The target is a YraN family protein from Vampirovibrio.

Target sequence: MSQAGNQTGHRGEQIAQLFLRQKGFRIEALNWRWGKNGEIDLVVFHPEVKLLAFVEVKTRKSLAQGSPQEAVDQKKIHQILSLAEAYLSTHPVSADVSIRFDVIAIYFPGGAQPANITHIESAFTSNDA

Starting nanobody binder: QVQLQESGGGLVQAGGSLRLSCAASGNIDGLSFLGWYRQAPGKERELVAGIVITGTALYADSVKGRFTISRDNAKNTVYLQMNSLKPEDTAVYYCAVSRFLGPGGLKYKRYWGQGTQVTVSS

The two are predicted to dock like this:
């Protein structure tokens, strides 16, 4: 595993946090873990629209592999759904809060060029498992 | 609506075993989670074990290795096998199921059983 991949992942998560804050979200949890069952990259809440989103952050090596809906593999979907149930069990939400599963895909073109950010709202649901 | 029927609670000596059952009936299509929570006197209700619709099992760290959750899909029943019980496991155990509702699955609903008492004597 290269050190560049590790640094790109940390940069991607930092960019995703700033991007979501600019959209009006609060960061409720970062790299949230429940025991040894894995982690959710971001849990965010938008108080004005009462939306809780579980967000997977992906960093891409090229735009050529991008699709309008950046795919999350089935194993990761199952993991995120399981962890979201654990989160909700310890952080109850009122009936008027909506739940969503999002992807933020980030491409670093290199040089001084700005990162390309794609926010895929509702990238999957419990039905995609 | 979903109806939940719990059974299997009781009094047991430390080190003993119990098996809890929860049968789900009614409108049970599309459940995303089936599981067990517990609430000891003076404490918050906490997740003990659950199964996501894909079959993935979740366990609280305090019960991992001692408790096993399983599901019988034909009977729409979830079981909690509790081994090596400790006095700290004393609580009311609640069966719960969850579902996402509405367009896009944006509304989250959890349904609760009435609870079954588990008491572990030292």

All structures and binding outcomes here are computed predictions, not experimental measurements.

## Design 1

Q: How does the binder fare with F33T+L58N+Y59N+G104H?

A: It is predicted to bind worse than the start, which remains the baseline. Binder N58 and N59 gain hydrogen bonds to target S82 and N37, respectively. However, the binder shifts and its S32 loses a hydrogen bond to target E85, so the new bonds may not repay the rearrangement.

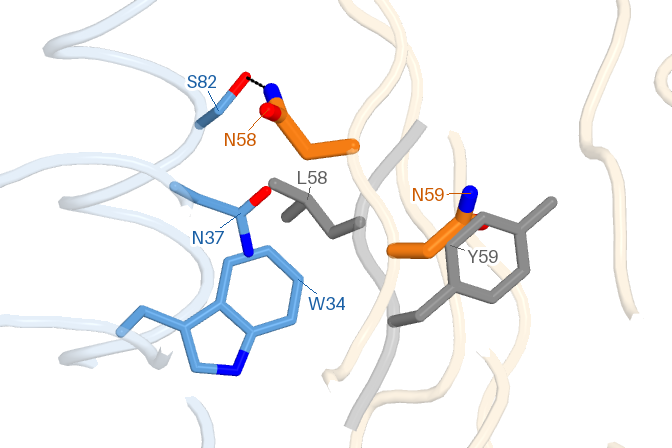
L58N+Y59N near target W34, N37 and S82, with old side chains gray, new ones orange and target residues blue. The close-ups each come from a single predicted structure, whose polar contacts are dashed; the text goes by what most predictions agree on, which may be fewer bonds.

## Design 2

Q: What does L58I+F100M+G104N+Y108D do?

A: Predicted binding is much weaker, and the binder cannot be placed reliably. In the baseline, binder F100 rests against target I99, F101 and S126, and binder Y108 hydrogen-bonds to target E85. Removing both rings while bringing an acid near that glutamate is a plausible cause.

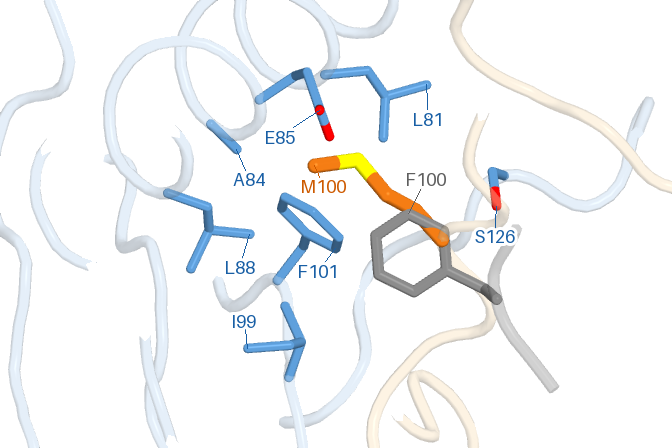
F100M near target I99, F101 and S126.

## Design 3

Q: What follows from T54D+S98Y?

A: The design is far inferior by the score, with no dependable docking arrangement. Binder T54 originally lies against target H78, while binder S98 only grazes target E85. A bulky tyrosine may crowd that spot, though the added acid could also be responsible.

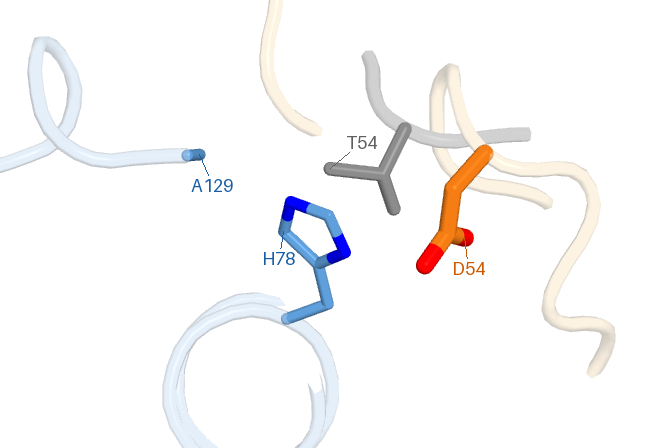
T54D near target H78 and A129.

## Design 4

Q: How does L58F+F100W compare?

A: It is predicted to bind better and becomes the baseline. Binder F58 keeps the contact with target W34 and adds A86 and S89. Binder W100 retains target I99, F101 and S126, reaches L88 and hydrogen-bonds to E85. Tryptophan's broad ring and NH donor seem suited to a hydrophobic patch beside an acid, but neither swap is tested alone.

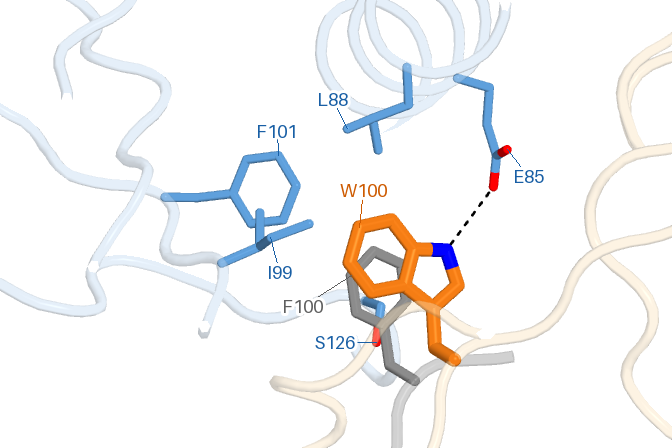
F100W among target E85, L88, I99, F101 and S126.

## Design 5

Q: What is the effect of G104A+K107S?

A: Predicted binding is weaker. Shortening binder K107 removes its hydrogen bond to target S98, and binder A104 only brushes target S122. The binder also moves, breaking its S32 bond to target E85. Lysine's reach or glycine's flexibility may matter here.

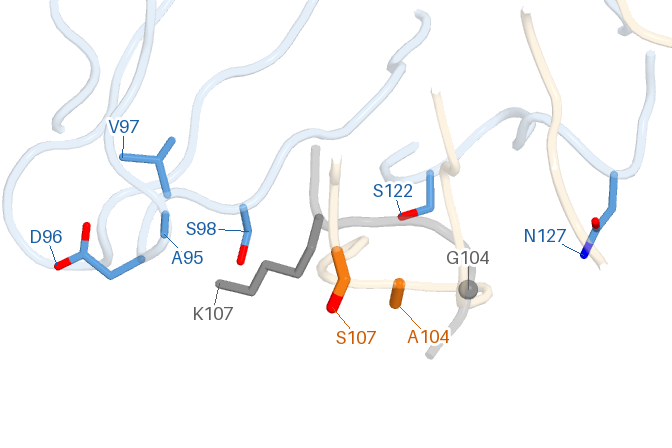
G104A+K107S near target D96, S98, S122 and N127.

## Design 6

Q: What happens with F33Y+G104P+K107R+R110Y?

A: The design is predicted to bind far worse, and its placement is uncertain. The swaps replace binder F33, which meets target S89, and binder K107, which bonds to target S98. Proline might distort the binder's CDR3 loop, but no reliable contacts are available to confirm that.

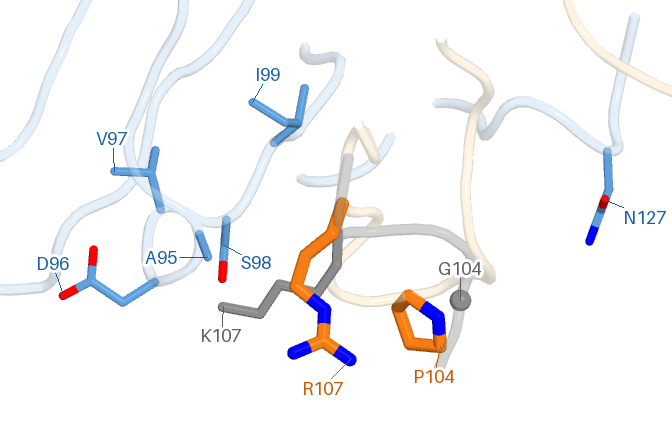
G104P+K107R near target D96, S98 and N127.

## Design 7

Q: How does F58T+L106I+K107M+Y108S fare?

A: It is far inferior by the score. The binder shifts, and its positions 106, 107 and 108 lose hydrogen bonds to target I99, S98 and E85, respectively. Binder T58 meets target S82 in place of W34, A86 and S89. Losing both loop anchoring and aromatic packing probably contributes.

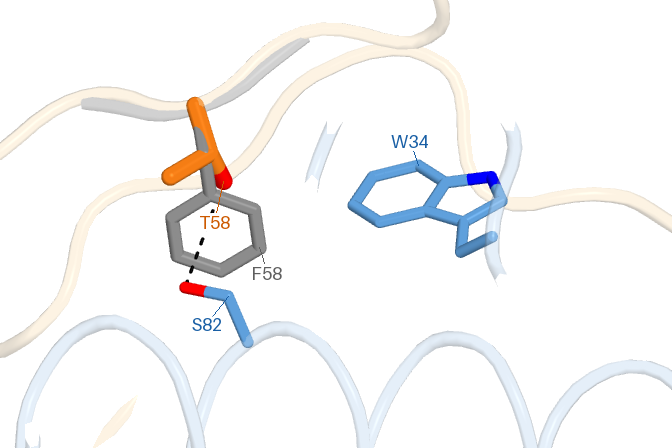
F58T near target W34 and S82, with the old binder superimposed on the new pose.

## Design 8

Q: What does K109R+R110Y do?

A: Predicted binding is stronger, and both swaps enter the baseline. Binder K109 has no consistent partner, whereas R109 hydrogen-bonds to the backbone of target A95. Binder Y110 replaces a glancing contact with a bond to the target's L88 backbone and packing against its P92. Together they appear to extend the interface.

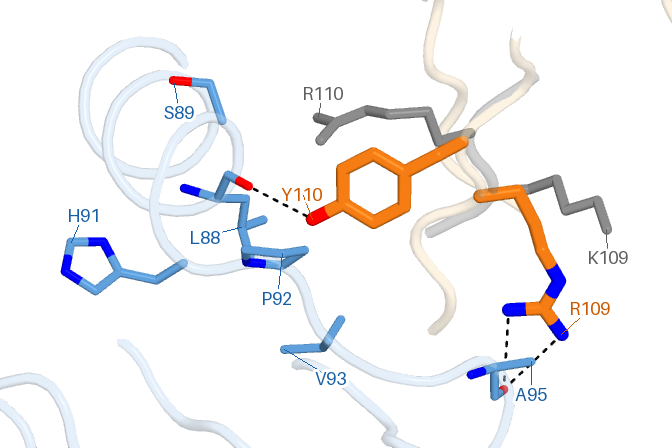
K109R+R110Y near target L88, P92 and A95.

## Design 9

Q: What comes of I53R+L106I?

A: Predicted binding is about the same, so the baseline stays. Binder R53 gives up isoleucine's packing against target L81, S82 and E85. Binder I106 keeps the backbone bond to target I99, which needs no particular side chain. A new bond from binder G105 to target S126 may help offset the losses.

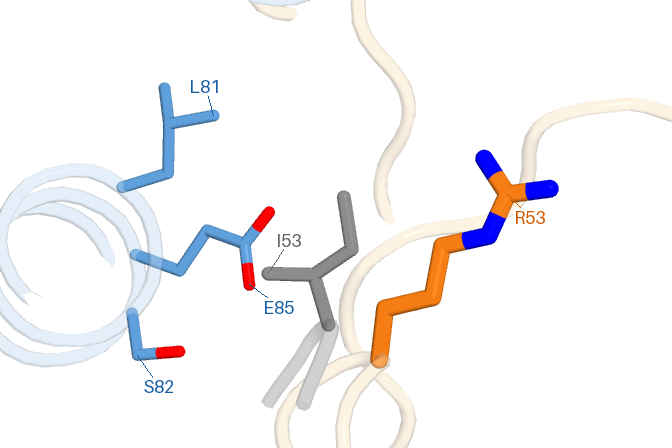
I53R beside target L81, S82 and E85.

## Design 10

Q: How does K107W+Y108A compare?

A: It is predicted to bind much worse, and no trustworthy complex emerges. Binder K107 normally hydrogen-bonds to target S98 and the D96 backbone, while binder Y108 covers target E85, L88 and I99. Tryptophan probably cannot mimic lysine's flexible donor, nor alanine fill the ring's space.

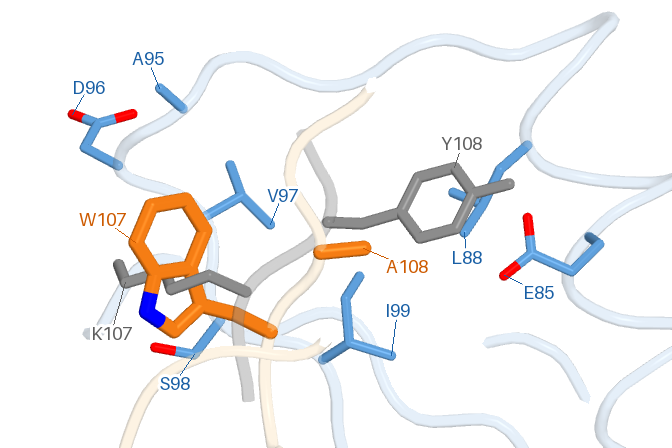
K107W+Y108A near target E85, L88, D96, S98 and I99.

## Design 11

Q: What happens with S32D+V52L+I53L+Y110R?

A: The design is roughly level by the score and is not kept. In a shifted arrangement, binder D32 bonds to target S126 instead of E85, and binder R110 forms a salt bridge with that glutamate. Binder L52 moves to target H78, while binder L53 disengages. Gains and losses seem to cancel.

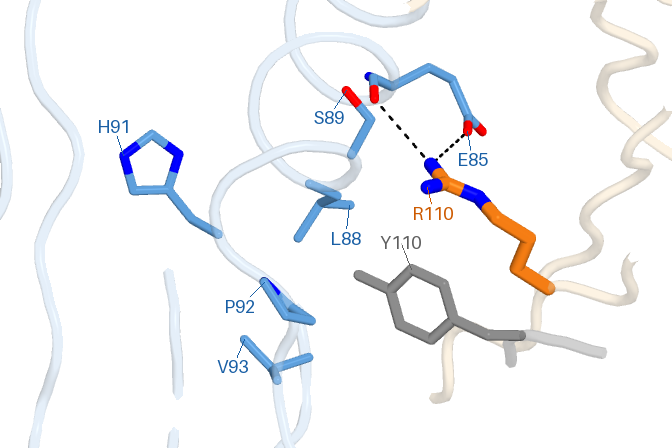
Y110R near target E85, L88, S89 and P92.

## Design 12

Q: What is the effect of W100L+Y108F?

A: Predicted binding is far weaker, with no reliable placement. Leucine lacks the ring and donor that binder W100 presents to target F101 and E85, while binder F108 lacks tyrosine's hydroxyl. Hydrophobicity alone appears insufficient for this pair.

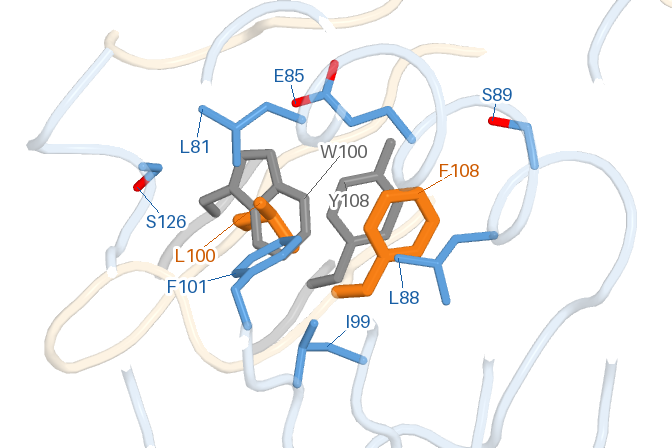
W100L+Y108F near target E85, L88, I99 and F101.

## Design 13

Q: What follows from S32E+K107R+Y108G+R109K?

A: The design is far inferior by the score. The binder shifts, and its E32 bonds to target S126 rather than E85. Binder positions 107 and 109 lose their bonds to target D96, S98 and A95, and binder G108 offers almost no packing. This stretch of CDR3 seems to lose its hold.

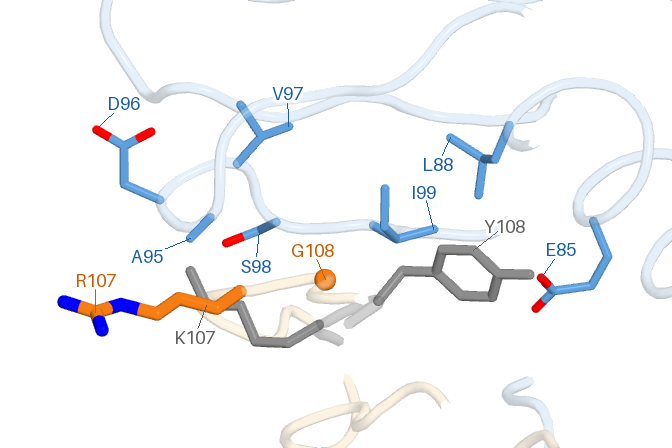
K107R+Y108G near target E85, L88, D96 and S98.

## Design 14

Q: How does T54F+F58L+L106M+Y110L fare?

A: It is superior by the score and becomes the baseline. Binder F54 keeps target H78 and trades S82 for L81 and A129. Binder M106 preserves the backbone bond to target I99 and adds packing against S98 and R100. Binder L58 still meets target W34. The added nonpolar contact may outweigh the loss of contacts at binder position 110.

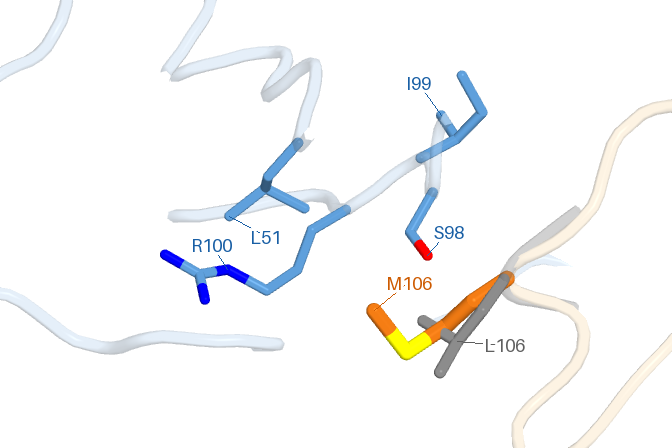
L106M near target L51, S98, I99 and R100.

## Design 15

Q: What does F33R+A57W do?

A: The design is predicted to bind worse. Binder R33 gains a salt bridge with target E85 but loses phenylalanine's packing against target S89, and binder W57 finds no lasting partner. The binder shifts, pulling its L47 off target S89 and T90, which may cost more than the charge pair supplies.

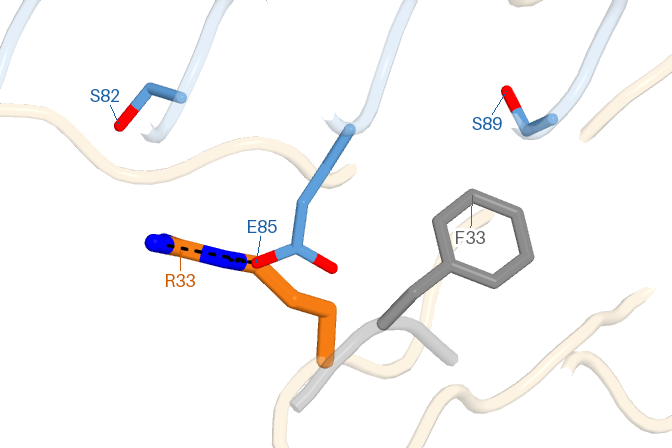
F33R beside target S82, E85 and S89.

## Design 16

Q: What comes of I53R+L58F+S98R+W100Y?

A: Predicted binding is much weaker, despite wider contact from binder F58 and a salt bridge from binder R98 to target E85. Binder Y100 loses target L88 and F101, and binder R53 leaves target L81, S82 and E85 for S126. Reduced hydrophobic packing is a possible explanation.

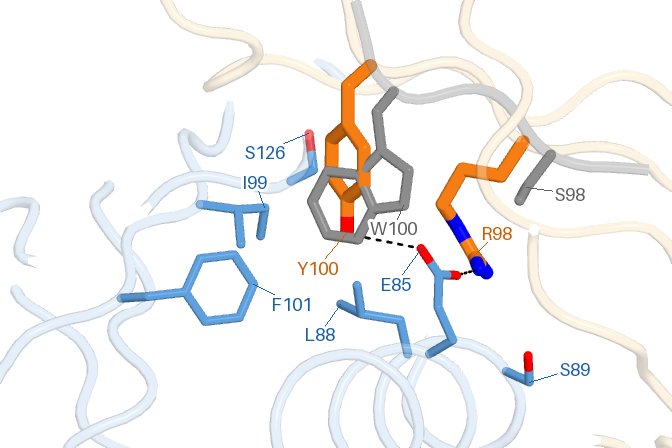
S98R+W100Y near target E85, L88, I99 and F101.

## What the predictions favor

Design 14 is the best overall and is predicted to bind far better than the start. It carries T54F+F100W+L106M+K109R+R110L, with binder position 58 back to leucine.

Final binder: QVQLQESGGGLVQAGGSLRLSCAASGNIDGLSFLGWYRQAPGKERELVAGIVIFGTALYADSVKGRFTISRDNAKNTVYLQMNSLKPEDTAVYYCAVSRWLGPGGMKYRLYWGQGTQVTVSS

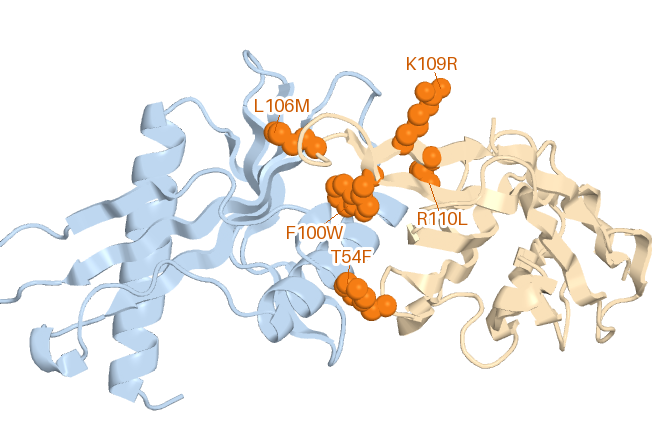
The final complex, with the target pale blue, the binder pale orange and side chains that differ from the start as orange spheres.

Along the target helix from H78 to T90 and at nearby W34, the predictions favor nonpolar binder side chains: F33, L47, V52, I53, F54, and leucine or phenylalanine at 58. Target E85 takes neutral hydrogen bonds from binder S32, W100 and the backbones of 33 and 53.

In the binder's CDR3, they favor W100 and Y108 as aromatic cover around target L88, and a flexible G104. Binder M106 pairs its backbone with target I99, while the long donor K107 reaches target D96 and S98.

They disfavor removing the binder's rings at 100 and 108, enlarging its S98, or replacing its F33, G104 or K107, and no design that adds a salt bridge to target E85 improves predicted binding. Because every swap comes with others, these preferences remain inferences from combinations.